Side-chain variants of a minibinder against a DUF1027 domain

A surface that mixes exposed aromatic rings with lysine, arginine and acidic side chains poses a double problem: a binder must cover the nonpolar parts while accommodating the charges beside them. The site examined here, on a DUF1027 domain-containing protein from the Terrabacteria group, was of this kind.

Target sequence: MEVITIHNRKYQVLNNYKDAINIEELEEKITEYFDDFDYIVGDIAYGKLRLKGFNSKTNKNFKELNDVDKVNDYIKNNCAYGCRWFMISEIKN

Starting binder: QSILEKIIDYLQWVKNNVPDPLVQDMVKEYTKELADIVKSGSEKKLYSFYEQMKSMLDSYIKALQQ

Here is the predicted structure of the unmutated complex.
């Protein structure tokens, strides 16, 4: 199980396709906005990291537009074929 | 000017001034998310959404200018 640390918080790496994770960039772009999400998905487009929050249907903040079951569709529609992307989830104490 | 007005003004400016297809798709998605946040009535979520959205869009716009 791969684990990374961002802002002194631990995240399980659930996917890291083509080594997409850059810790320094995640330190810059992960903010408190993501505290309401079960998952953070990042993809690389035009050399820039884009982040999107996703939730399971059991999360009280769940919306259809952030459904984790649609992550593969999101990547397919928004990333070029074979693009670099990752998915992480915070490990809560 | 309220935080909601700032968000709308910023998204409108990006929509009108940054024709890049990826940036336009990001504006569309943020606009959908904004509608949901407004329905929630949470000003705290509105502030953190603004911070996140602006940081992301500013980063892409800066990259396009280089």
């Amino acid at each position: 199980m791969e684990v990374i640390t961002i802002h002194n918080r631990k995240y399980q790496v659930l996917n890291n396709y083509k080594d997409a994770i850059n810790i320094e960039e995640l330190e810059e772009k992960i903010t408190e906005y993501f505290d309401d999400f079960d998952y953070i998905v990042g993809d690389i487009a035009y050399g820039k990291l884009r982040l999107k929050g996703f939730n399971s249907k059991t999360n009280k903040n769940f919306k259809e537009l952030n459904d984790v079951d649609k992550v593969n569709d999101y990547i397919k529609n928004n990333c070029a074929y074979g693009c670099r992307w990752f998915m992480i989830s915070e490990i809560k104490n | 000017q309220s935080i909601l007005e700032k968000i709308i003004d910023y998204l409108q400016w990006v929509k009108n001034n940054v024709p890049d297809p990826l940036v336009q798709d990001m504006v569309k998605e943020y606009t959908k998310e904004l509608a949901d946040i407004v329905k929630s009535g949470s000003e705290k979520k509105l502030y953190s959404f603004y911070e996140q959205m602006k940081s992301m869009l500013d980063s892409y716009i800066k990259a396009l200018q280089q």

The 66-residue binder faced the target mainly through its second and third helices. Each variant carried one swap and was compared with the current lead, initially the starting binder. All structures and outcomes were computed, and none was measured experimentally.

(1) Introducing glutamine in place of Leu22 sharply lowered the binder's predicted affinity. The leucine, in helix 2, had rested against target Ala45 and Tyr46, whereas the variant could not be placed reliably. A polar amide was probably a poor cover for this nonpolar patch.

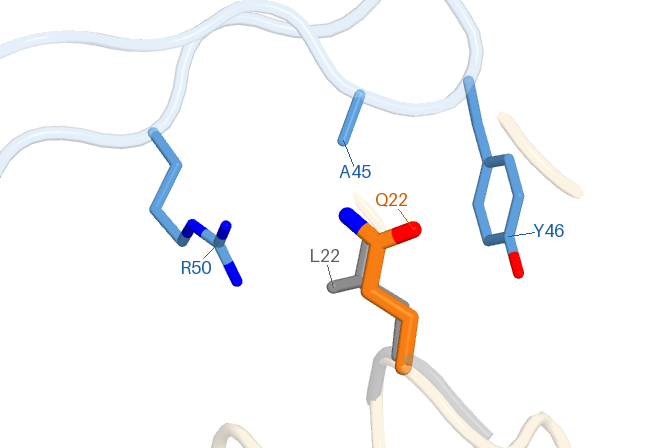
Glutamine (orange) in place of Leu22 (gray), overlaid on the earlier pose, with target Ala45, Tyr46 and Arg50 (blue). Here and below, any dashes link polar atoms that lie close in one sampled model; the text goes by what most predictions agree on, which may be fewer bonds.

(2) Taken on its own, aspartate in place of Ser59 appeared to favor modelled binding strongly. The serine, in helix 3, had only grazed target Lys29 and Lys48. Aspartate formed a salt bridge with the first and lay against the second, suggesting that these lysines suited a negative partner. Binder Ser55 and Met56 also gained contact with target Lys29, and binder Leu22 with target Arg50. This variant became the current lead.

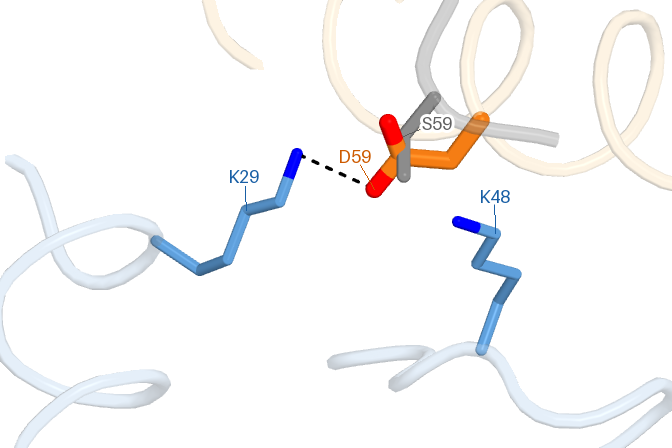
Aspartate in place of Ser59, with target Lys29 and Lys48.

(3) Engineered into the current lead, glutamate in place of Lys62 preserved predicted binding. This helix 3 lysine had no persistent target contact, and glutamate merely brushed target Lys48, perhaps too lightly for the charge reversal to matter. The swap was not kept.

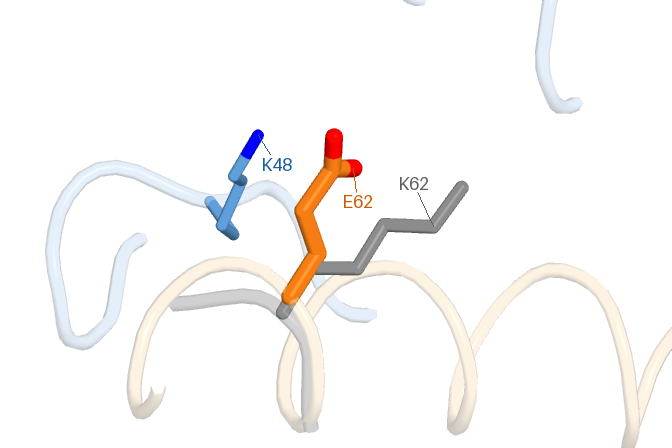
Glutamate in place of Lys62, with target Lys48.

(4) For computed binding, lysine in place of binder Asp36 was very harmful. The aspartate, in helix 2, had lain against target Lys63, and the swap left no dependable binding pose. Repulsion between the two lysines was a plausible cause.

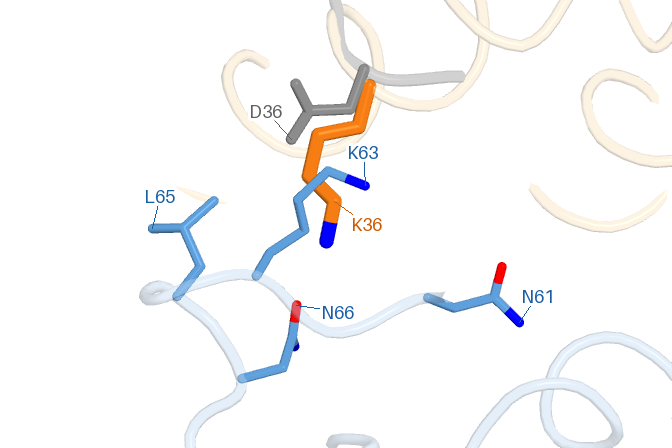
Lysine in place of Asp36, overlaid on the earlier pose, with target Asn61, Lys63, Leu65 and Asn66.

(5) Given lysine in place of Gln52, the binder was expected to bind far worse. The glutamine, in helix 3, had hydrogen-bonded to target Thr31 and sat against Tyr33 and Phe34. Lysine still touched both rings but bonded instead to the backbone of target Leu51, while binder Tyr60 lost its bond to the backbone of target Ala45. Holding a positive charge in this aromatic setting may have been costly.

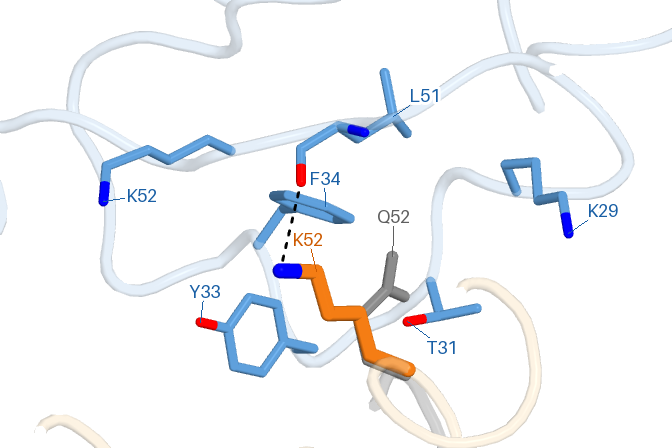
Lysine in place of Gln52, with target Lys29, Thr31, Tyr33, Phe34, Leu51 and Lys52.

(6) Introducing glutamine in place of binder Asp36 kept predicted affinity about level. Glutamine maintained contact with target Lys63 and also reached Leu65, so a negative charge seemed dispensable here. The current lead was unchanged.

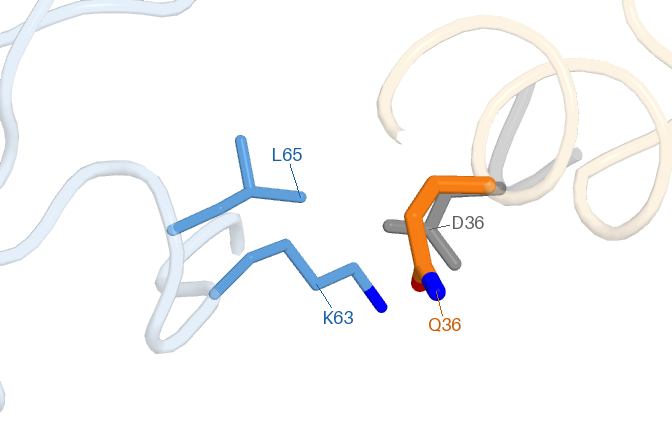
Glutamine in place of Asp36, with target Lys63 and Leu65.

(7) By itself, glutamate in place of binder Asp36 appeared neutral for modelled binding. The longer acid formed a salt bridge with target Lys63, but water and side-chain flexibility may have offset its value. Aspartate was retained.

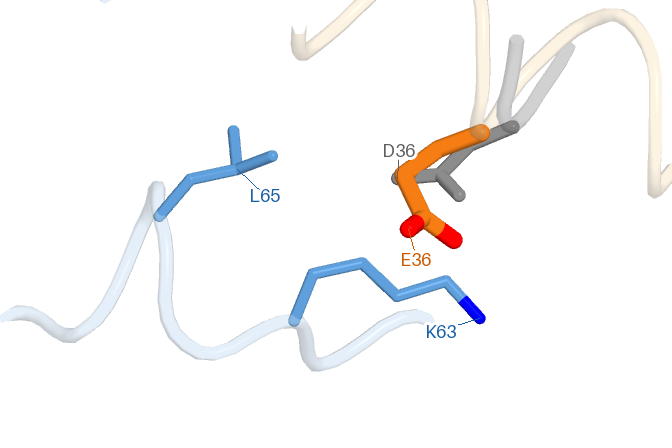
Glutamate in place of Asp36, with target Lys63 and Leu65.

(8) Built into the current lead, lysine in place of Tyr60 greatly loosened predicted binding. From helix 3, the tyrosine had contacted target Ala45, Tyr46, Lys48 and Arg50 and hydrogen-bonded to the backbone of that stretch. The variant yielded no trustworthy complex. Lysine presumably could not replace the ring's broad packing, and it brought positive charge toward basic neighbors.

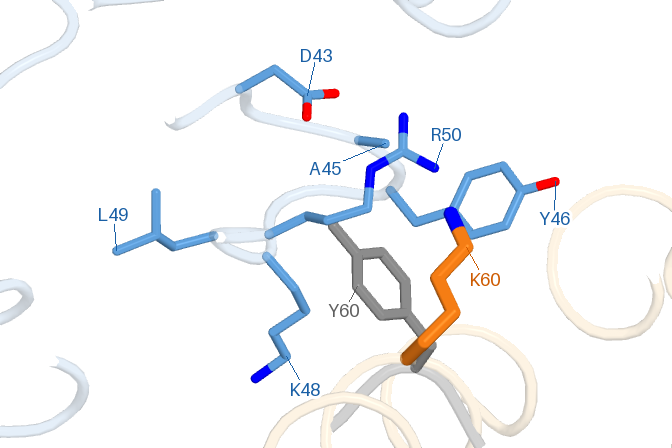
Lysine in place of Tyr60, overlaid on the earlier pose, with target Asp43, Ala45, Tyr46, Lys48, Leu49 and Arg50.

(9) For predicted binding, threonine in place of Ser55 was strongly detrimental. The serine, in helix 3, had hydrogen-bonded to target Lys29. Threonine made no lasting contact, and binder Leu22 lost touch with target Arg50. The added methyl branch may have misdirected the hydroxyl or strained the helix.

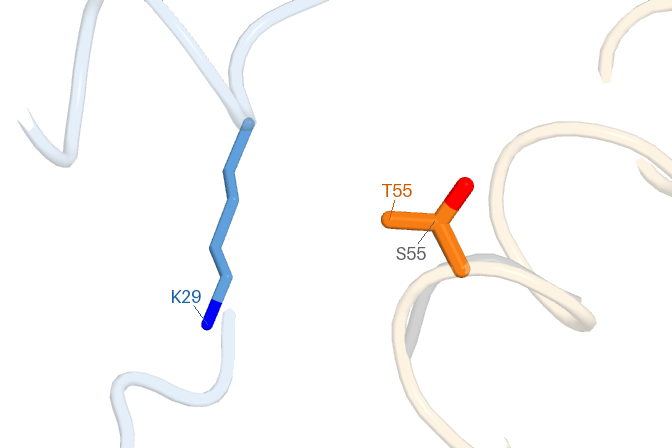
Threonine in place of Ser55, with target Lys29.

(10) With leucine in place of Ser48, the binder was predicted to bind better. The serine, in helix 3, had touched target Tyr33, whereas leucine covered both Tyr33 and Glu32, probably burying more surface. Target Glu32 also gained a salt bridge with binder Lys44 and was no longer close to the like charge of binder Glu51. This variant became the current lead.

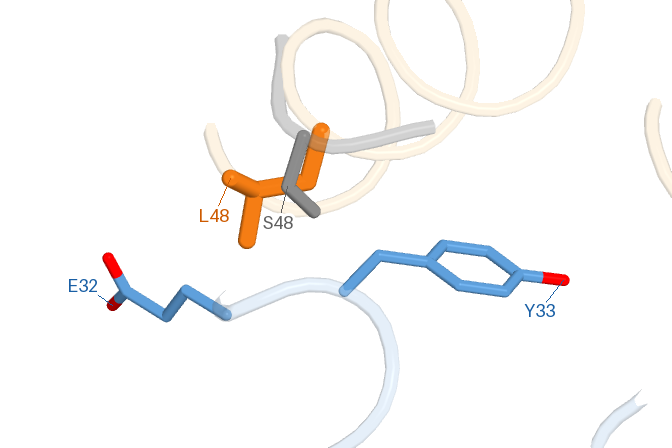
Leucine in place of Ser48, with target Glu32 and Tyr33.

(11) Introducing leucine in place of Ile37 left computed affinity essentially unchanged. Neither isomer engaged the target consistently from this helix 2 position, and the swap was set aside.

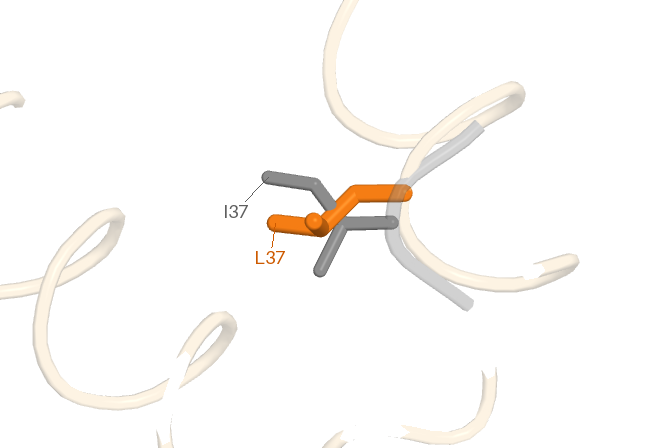
Leucine in place of Ile37, with no target residue near enough to draw.

(12) Taken alone, glutamate in place of Ala63 appeared neutral for predicted binding. Both residues lay against target Lys48 from near the end of helix 3, and the acid formed no salt bridge with it. Alanine stayed.

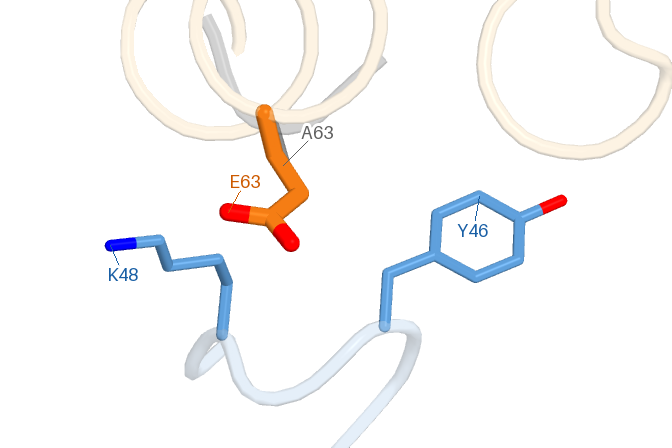
Glutamate in place of Ala63, with target Tyr46 and Lys48.

(13) Engineered into the current lead, phenylalanine in place of binder Asp36 preserved modelled binding. Like glutamine, the ring touched target Lys63 and Leu65, suggesting that this position tolerated bulk without rewarding it. The swap was not carried forward.

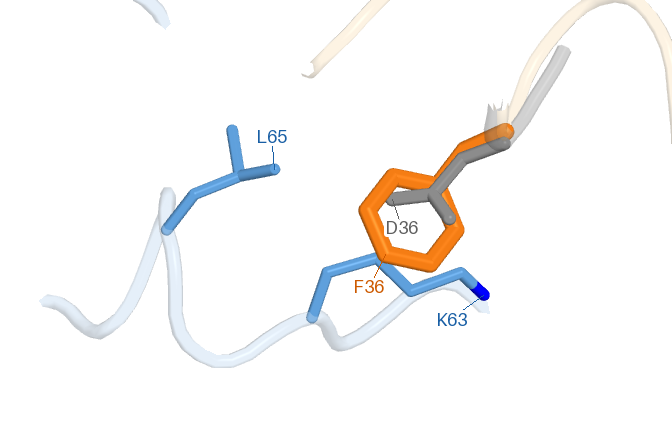
Phenylalanine in place of Asp36, with target Lys63 and Leu65.

(14) For computed binding, tryptophan in place of Ser55 was harmful. The indole lay against target Glu28 and Lys29, but the hydrogen bond to Lys29 disappeared, as it had with threonine. The new packing apparently did not repay that loss.

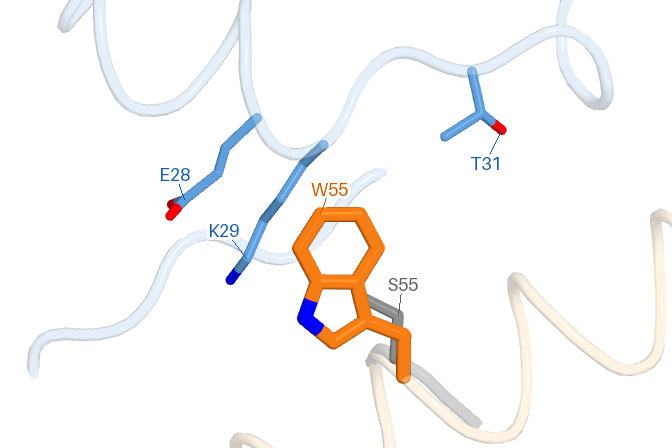
Tryptophan in place of Ser55, with target Glu28, Lys29 and Thr31.

(15) Given histidine in place of Glu29, the binder was expected to bind much more weakly. The glutamate, in helix 2, had formed a salt bridge with target Lys52, and the variant had no well-defined position on the target. A shorter, mostly uncharged side chain probably could not sustain that pairing.

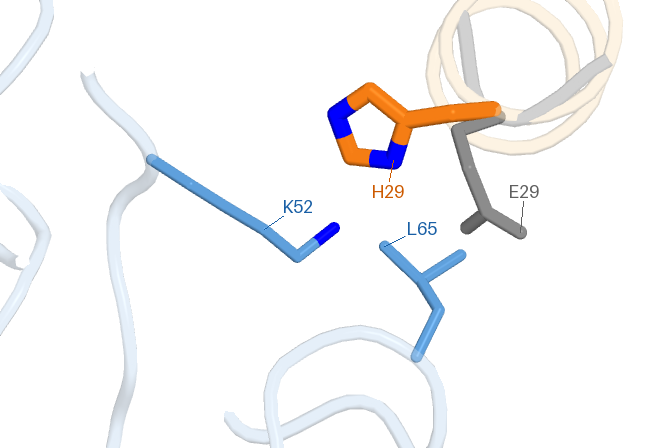
Histidine in place of Glu29, overlaid on the earlier pose, with target Lys52 and Leu65.

(16) Introducing arginine in place of Gln52 lowered predicted affinity severely. Glutamine had engaged target Thr31, Tyr33 and Phe34, but arginine gave no reliable arrangement to inspect. Together with the lysine variant, this suggested that long, positively charged side chains fitted poorly here.

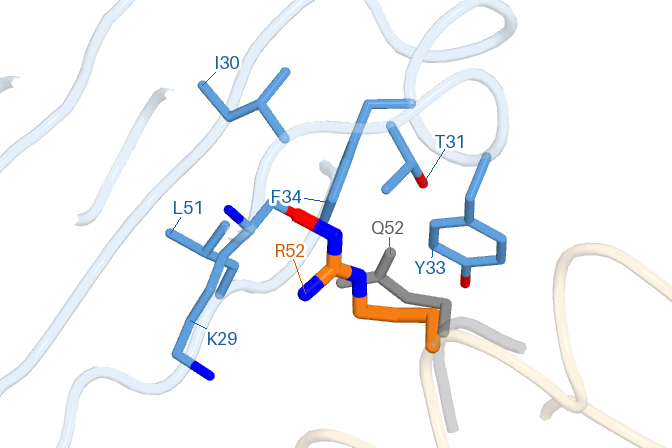
Arginine in place of Gln52, with target Lys29, Ile30, Thr31, Tyr33, Phe34 and Leu51.

(17) On its own, histidine in place of Gln52 appeared to favor modelled binding. It gave up the hydrogen bond to target Thr31, stayed against Tyr33 and Phe34, and both touched target Leu51 and bonded to its backbone. Lysine had also made that backbone bond, so the gain more likely reflected the fit of a compact, largely neutral ring. The swap was kept.

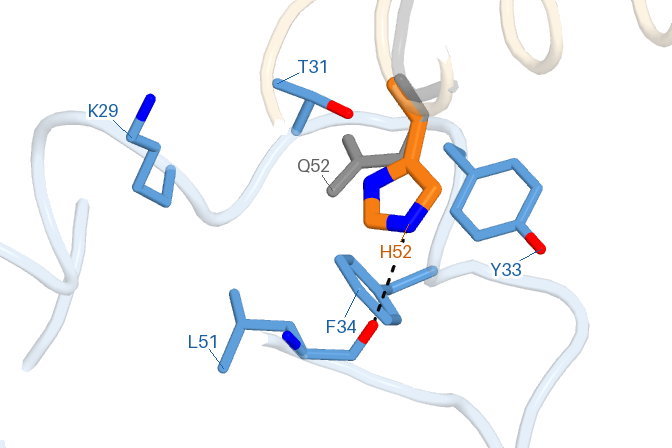
Histidine in place of Gln52, with target Lys29, Thr31, Tyr33, Phe34 and Leu51.

The best design overall combined Leu48, His52 and Asp59. It ranked far above the starting binder, and its interface was predicted with confidence.

Final binder: QSILEKIIDYLQWVKNNVPDPLVQDMVKEYTKELADIVKSGSEKKLYLFYEHMKSMLDDYIKALQQ

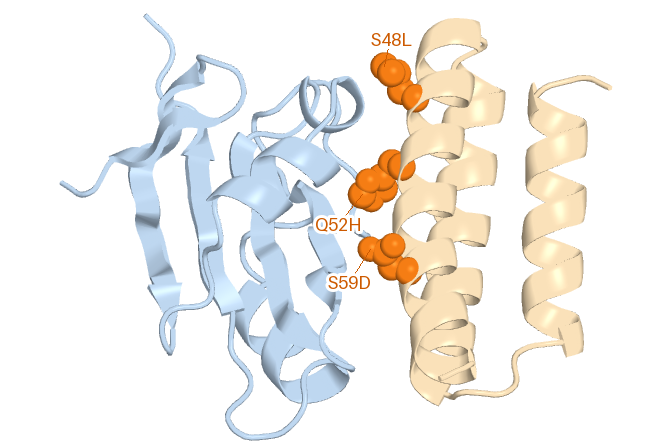
The final complex, with the target pale blue, the binder pale orange and side chains that differ from the start as orange spheres.

For this target, the predictions favored acids at binder positions 29 and 59, paired with target Lys52 and Lys29 respectively, and a small serine at 55 hydrogen-bonded to the latter. They favored binder Leu22 and Tyr60 over target Tyr46 and Arg50, with leucine at 48 and histidine at 52 against the aromatic patch around target Tyr33. Binder positions 37, 62 and 63 were indifferent to the swaps tried, and 36 accepted acidic, amide or aromatic side chains. The predictions argued against lysine at binder positions 36, 52 and 60, arginine at 52, a polar amide at 22, loss of the acid at 29, and branched or bulky replacements at 55.